# Fitting a nanobody to a hydrophobic patch with a charged rim

How do you cover a patch of leucines and phenylalanines when charged side chains surround it? The hydrophobic groups favor burial, while the charges need water or a polar partner. That is the problem posed by this site on a DUF2171 domain-containing protein from Acetobacteraceae. The structures and outcomes here are all computed, so every verdict on binding is a prediction and none is a measurement.

The target: MADVSAIKEHMEIIGADGGHIGTVDHVIGGRIKLTKSDRGAAGKHHYLPLGLIEDVDGGKARASFKAELVEDFWETEDA

The starting nanobody: QVQLVESGGGLVQPGRSLRLSCAASGYTISNKGAAWYRQAPGKQRELVASIFRGGFIKYADSVKGRFTISRDNGKNTVYLQMNSLKPEDTAVYYCNVLYYDYWGQGTQVTVSS

Modelled complex:
Amino acid sequence: MADVSAIKEHMEIIGADGGHIGTVDHVIGGRIKLTKSDRGAAGKHHYLPLGLIEDVDGGKARASFKAELVEDFWETEDA
Amino acid sequence: QVQLVESGGGLVQPGRSLRLSCAASGYTISNKGAAWYRQAPGKQRELVASIFRGGFIKYADSVKGRFTISRDNGKNTVYLQMNSLKPEDTAVYYCNVLYYDYWGQGTQVTVSS
Repeated sequence: MADVSAIKEHMEIIGADGGHIGTVDHVIGGRIKLTKSDRGAAGKHHYLPLGLIEDVDGGKARASFKAELVEDFWETEDA
Repeated sequence: QVQLVESGGGLVQPGRSLRLSCAASGYTISNKGAAWYRQAPGKQRELVASIFRGGFIKYADSVKGRFTISRDNGKNTVYLQMNSLKPEDTAVYYCNVLYYDYWGQGTQVTVSS
């Protein structure tokens, strides 16, 4: 289980496979808010529950699933 | 070598229940995420339910309140309890180990009167 204090603003979130998922805006309410300016965000904030983070290492947070599955797990804020 | 074996599928009438099992070997389910997906003919595979380390659970909106995912760490097995089954739940159900993206062979669930 990932240490919440290790997840910092601007940190990259990667999938279990190393693929890019998003960039941390900040942690709030048990979820990681991802920046909308990230190339994978399509101009929207996405939220990823902390329980989905496997570990934090090498300045990146790794999810418990391959990046290609991210649409099944992140929550999208409507514009 | 990771292996996943699904079981518990069958033909049932609408409103009835089934319990699916996914037994894993070569992988400890309690330490990583696992999920049930389903695929109906001519449709894309869709997430049904997932469970992660620490007990975080997510359901598809179409099954909330009717399906329950659980696991038994002693048996290294993930379950999907499916209540109040509807014809639209008809599909092949697959177990997936999300961290490694491993799939079982699937088990058929058919809900028909």

Numbering runs sequentially along each chain, without an antibody scheme. At the start, binder F52, F56 and L98 cover a patch that includes target L52, F65 and F73. At the rim, binder K32 and R53 pair with target E54, and binder D101 with target K66.

## 1. Y100→D

Our first mutant, Y100→D in CDR3, is predicted to bind worse. The tyrosine has no lasting contact with the target, yet with aspartate the complex cannot be modeled reliably. The contacts do not explain why.

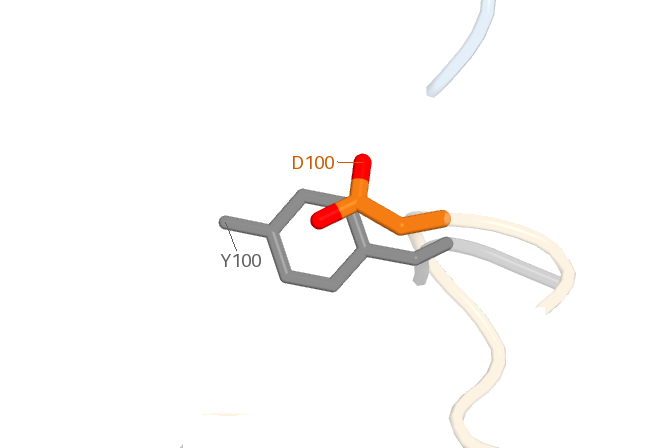
Y100→D, with no target residue near enough to draw; close-ups show old side chains in gray, new ones in orange and target residues in blue. These views use one predicted model apiece and draw its polar contacts as dashes; only those that persist from model to model count as bonds in the text.

## 2. F52→M

In CDR2, F52→M is predicted to be harmful. The phenylalanine lies against target L52, S64 and F73, whereas the mutant's placement is uncertain. Methionine is also hydrophobic, so the loss probably reflects the ring's flat, rigid shape.

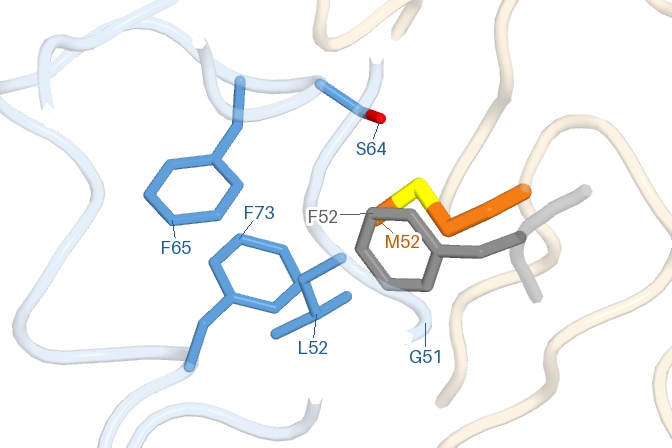
F52→M beside target L52, S64, F65 and F73.

## 3. R53→S/K58→M

The CDR2 pair R53→S/K58→M is predicted to bind worse. Binder R53 forms a salt bridge with target E54, and K58 rests against target F73. Two positive charges go at once, facing an acidic target, and no dependable arrangement emerges. We cannot separate their effects.

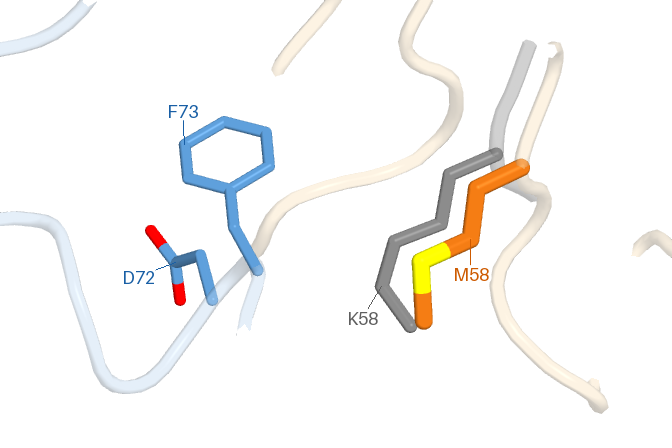
K58→M laid onto the earlier pose, near target D72 and F73.

## 4. G54→N/K58→M

Also in CDR2, G54→N/K58→M is predicted to be harmful. Binder G54 makes no regular contact, though glycine can permit turns that other residues strain. Methionine might seem a natural neighbor for target F73, but the mutant finds no clear position, and either substitution could be responsible.

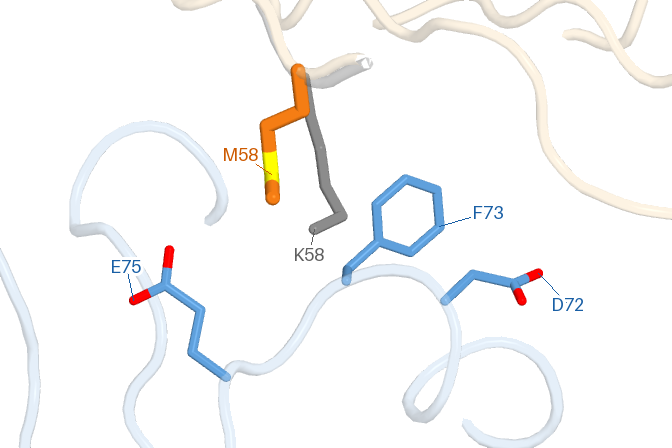
K58→M laid onto the earlier pose, near target D72, F73 and E75.

## 5. K32→N/K58→M

With K32→N/K58→M, the prediction is weaker binding. In CDR1, K32 lies against target E54 and pairs with its charge, which neutral asparagine cannot do. The complex is again uncertain. These mutants share K58→M, but none isolates it.

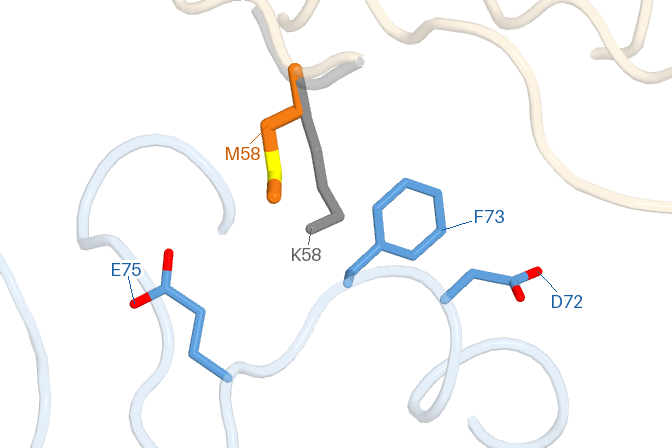
K58→M laid onto the earlier pose, with target D72, F73 and E75.

## 6. Y99→S/D101→N

Over in CDR3, Y99→S/D101→N is predicted to bind worse. Binder Y99 spans target A16, E54, R62 and S64, with a backbone hydrogen bond to S64. Binder D101 pairs with target K66 but sits close to the like charge of E68. The mutant gives up a ring and a charge together, and its new contacts cannot be trusted.

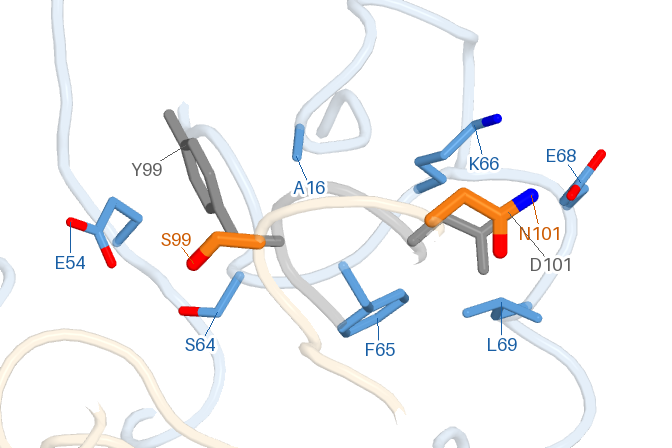
Y99→S/D101→N laid onto the earlier pose, near target A16, S64, K66 and E68.

## 7. Y99→E/Y100→D

Y99→E/Y100→D is predicted to be harmless, about level with the best design so far, which stays in place. Binder E99 still touches target A16 and S64, and D100 gains a backbone-mediated hydrogen bond to target K66. Binder K32 loses its salt bridge and F52 leaves target S64, while R53 settles against target E54. These shifts may cancel. Notice that Y100→D fares differently with a different neighbor.

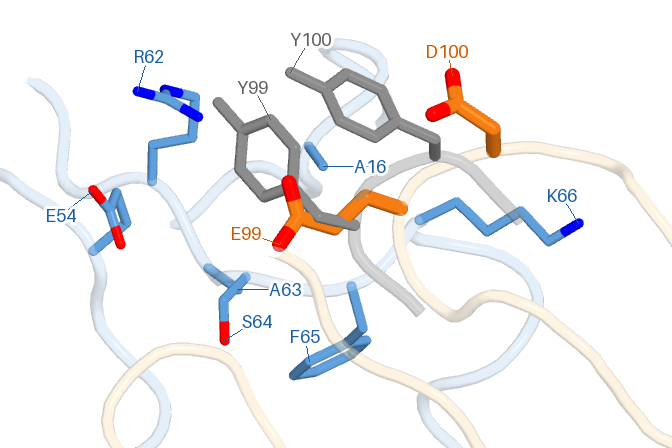
Y99→E/Y100→D beside target A16, S64 and K66.

## 8. F52→I/Y99→L

F52→I/Y99→L is predicted to be harmful. Two rings, one on the target's hydrophobic patch and one reaching its A16 and R62, become branched aliphatic chains. No convincing complex results, which suggests that hydrophobicity alone is insufficient at one or both positions.

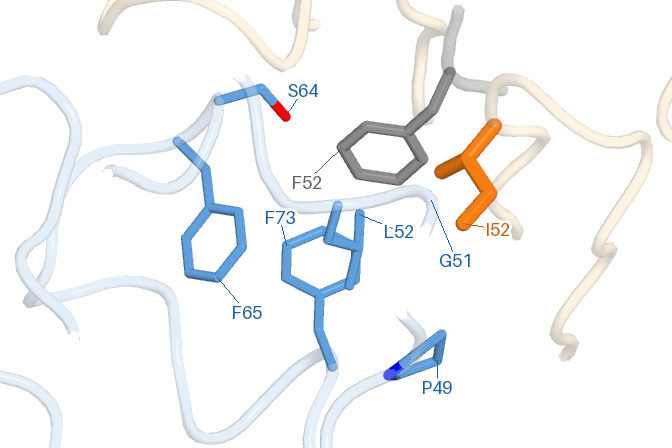
F52→I among target P49, L52, S64 and F73.

## 9. K32→N

On its own, K32→N is predicted to bind worse. Asparagine is shorter than lysine and cannot form the salt bridge to target E54, and the binder's placement becomes uncertain. The lysine's charge or reach seems useful in this background. It could also account for mutant 5 without any effect from K58→M.

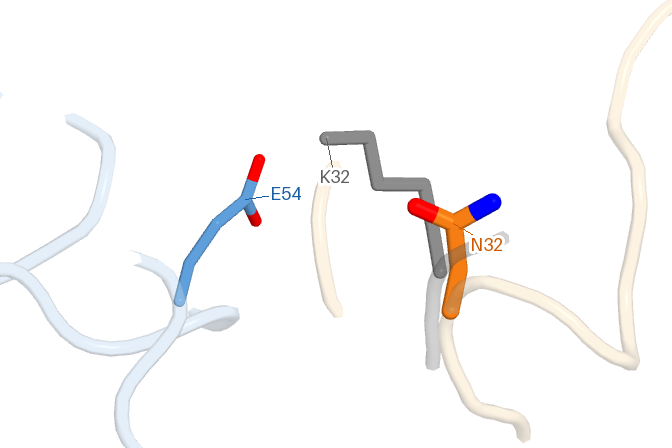
K32→N beside target E54.

## 10. R53→S/D101→N

R53→S/D101→N is predicted to be helpful and becomes the best design so far. Binder S53 gives up the salt bridge and only grazes target E54 and S64. Binder N101 also loses a salt bridge, but stays against target K66, reaches L69 and hydrogen-bonds to E68. The amide plausibly turns repulsion from E68 into attraction.

Elsewhere, binder K58 gains a salt bridge to target E75, while binder L47 and F52 lose contact with target D72 and S64, respectively. Both substitutions have appeared in losing pairs, so neither earns the credit alone.

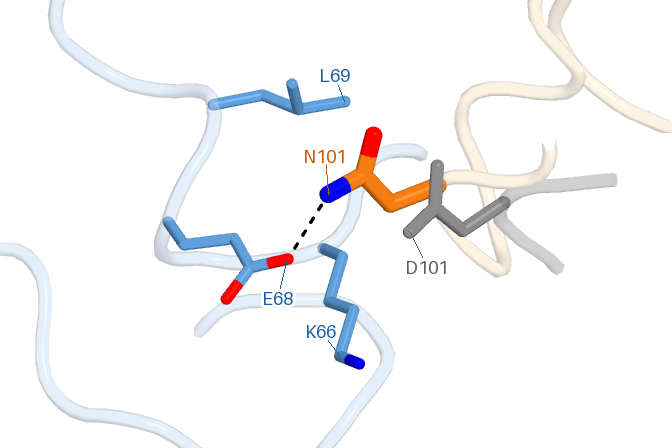
D101→N among target K66, E68 and L69.

## 11. G33→A/Y99→A

On that new background, G33→A/Y99→A is predicted to bind better, and we carry it forward. In CDR1, alanine adds a methyl group against target S64, where glycine had no stable contact. Binder Y99 by now touches only target A16, and its replacement lightly brushes A16, S64, F65 and K66. Adding a little bulk in one loop while trimming the other may improve the fit around S64.

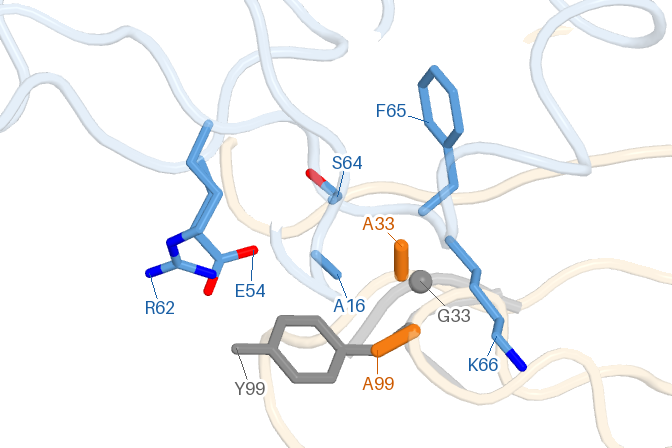
G33→A/Y99→A near target A16, S64, F65 and K66.

## 12. F52→I/Y100→Q

For F52→I/Y100→Q, binding is predicted to be worse. Isoleucine keeps target L52 and S64 but loses F73, while binder Q100 skims target K66 just as tyrosine does. The missing contact between aromatic rings is the likelier cause.

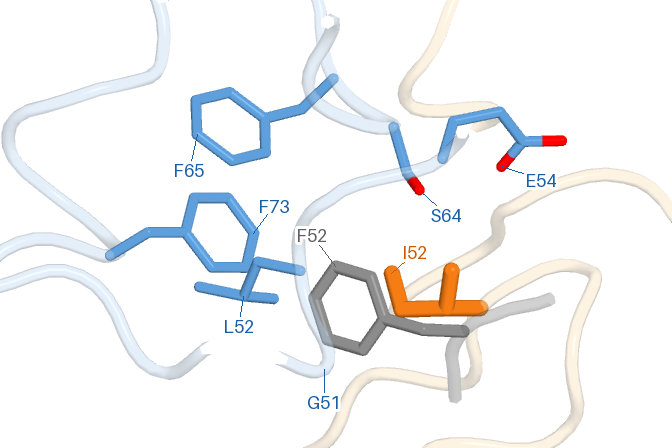
F52→I beside target L52, S64 and F73.

## 13. A34→M

A34→M in CDR1 is predicted to be helpful, giving a new best design so far. Neither residue has a sustained contact with the target. This position usually points into a nanobody's core, so methionine may support the loops from within. Binder A99 gains a backbone hydrogen bond to target S64, while binder K32 loses its salt bridge to target E54 and binder L98 leaves target L69. That salt bridge appears dispensable here.

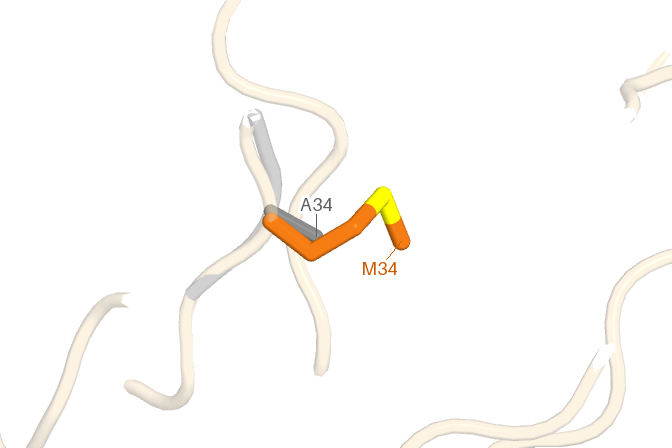
A34→M, with no target residue near enough to draw.

## 14. I57→L

In CDR2, I57→L is predicted to be harmless, with no clear gain, and is not kept. Neither isomer engages the target. The backbone hydrogen bond from binder A99 to target S64 disappears, so that bond alone probably does not explain the previous gain.

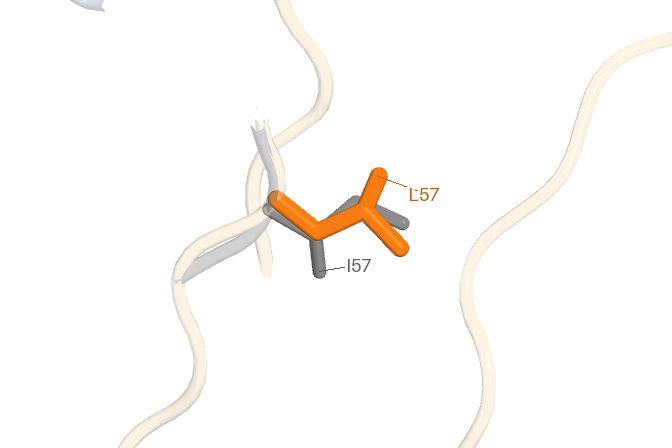
I57→L, with no target residue near enough to draw.

## 15. S50→K/F52→N

S50→K/F52→N is predicted to bind far worse. Both original CDR2 residues lie against target F73, and the mutant cannot be placed with confidence. A long, charged chain and a polar amide would be costly to bury on this patch, a likely reason for the large loss.

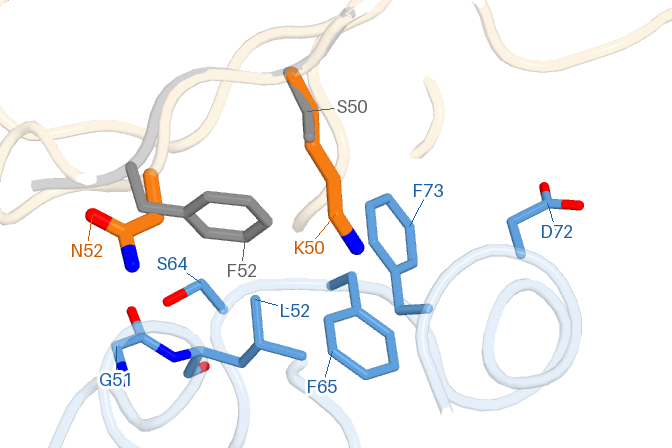
S50→K/F52→N laid onto the earlier pose, near target L52, D72 and F73.

## 16. A99→L/Y100→D

A99→L/Y100→D is predicted to be very harmful. Beforehand, binder A99 bonds to the backbone of target S64 and Y100 just brushes target K66. Afterward, the arrangement is unresolved. Leucine may disturb the loop's fit, though simple bulk is a doubtful explanation, since tyrosine once sat here. The aspartate may also contribute.

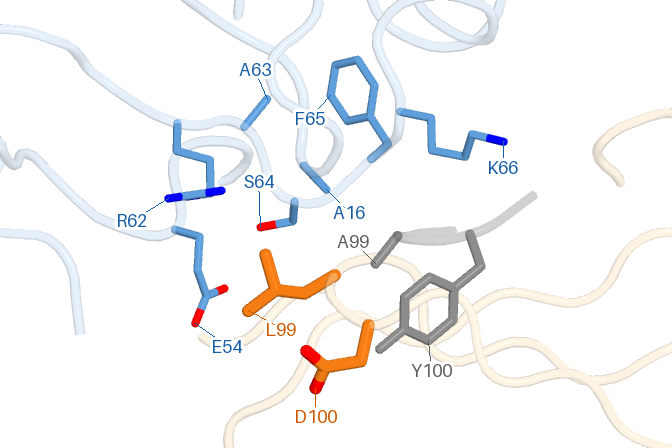
A99→L/Y100→D near target A16, S64 and K66.

## 17. A33→S/F52→L

A33→S/F52→L is predicted to bind worse. Binder S33 keeps its contact with target S64 and adds a hydrogen bond to it. The binder's new leucine, however, touches only target L52, losing S64 and F73. The extra bond seems unable to repay the lost packing.

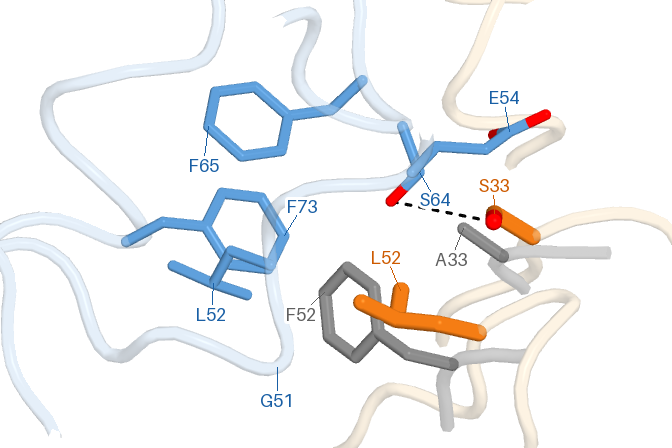
A33→S/F52→L beside target L52, S64 and F73.

## 18. N31→R/L98→E

The prediction for N31→R/L98→E is far worse binding. Binder N31 has no persistent contact, but L98 nestles against target F65 and F73 and forms a backbone hydrogen bond with K66. The mutant yields no reliable complex. Placing a carboxylate between two phenyl rings is the probable cost, although the arginine is not tested separately.

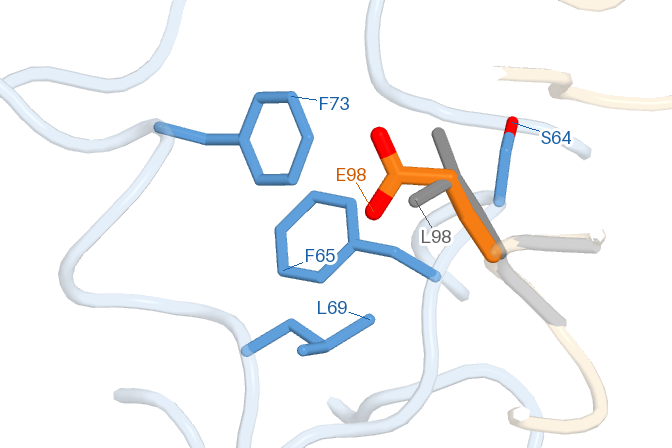
L98→E laid onto the earlier pose, near target F65, L69 and F73.

## 19. Y100→D

In the current background, Y100→D is predicted to be harmful. Both side chains make only glancing contact with target K66, and no salt bridge forms. The contacts leave the loss unexplained, but a nearby lysine evidently does not guarantee a gain from an acid.

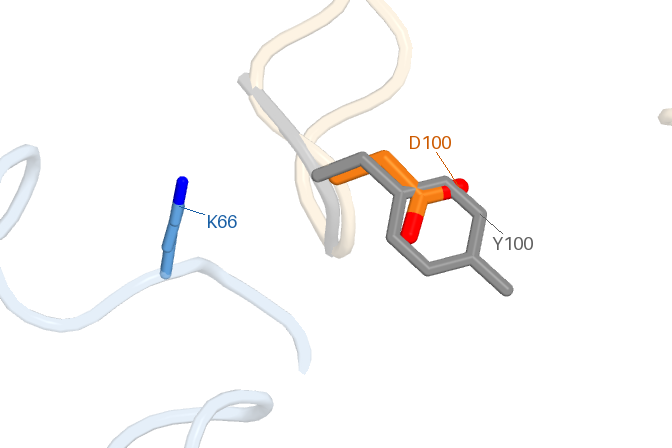
Y100→D beside target K66.

## What this target wants

The overall best is mutant 13, carrying G33→A/A34→M/R53→S/Y99→A/D101→N. It is predicted to bind far better than the start, with moderate confidence in the modeled interface.

Its sequence: QVQLVESGGGLVQPGRSLRLSCAASGYTISNKAMAWYRQAPGKQRELVASIFSGGFIKYADSVKGRFTISRDNGKNTVYLQMNSLKPEDTAVYYCNVLAYNYWGQGTQVTVSS

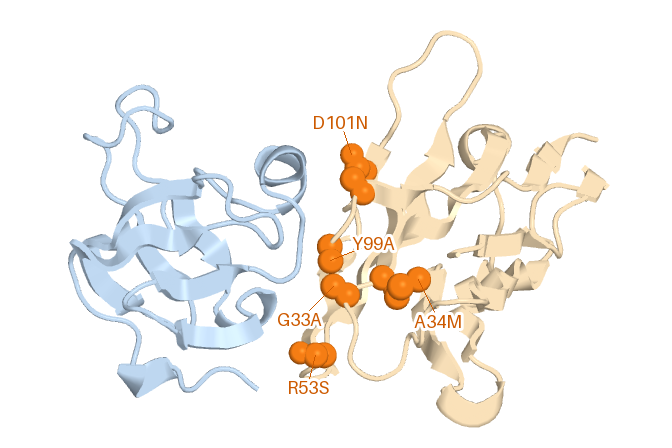
The final complex, with the target in pale blue, the binder in pale orange and side chains changed from the start as orange spheres.

The predictions favor a hydrophobic center: phenylalanine at binder position 52 against target L52 and F73, and leucine at 98 against target F65 and F73. Binder S50 also meets target F73. Binder L47 and F56 extend the cover and Y37 hydrogen-bonds to target D72, though these three are never varied.

Around target S64, the favored combination is alanine at binder positions 33 and 99, with methionine at 34 away from the interface. At the rim, it is a neutral amide at 101 facing target E68, together with serine at 53, while the retained K58 pairs with target E75.

The predictions argue against replacing the ring at binder position 52, putting charges on the hydrophobic patch, or introducing aspartate alone at 100. Here they favor close packing and a well-matched rim over simply keeping every salt bridge.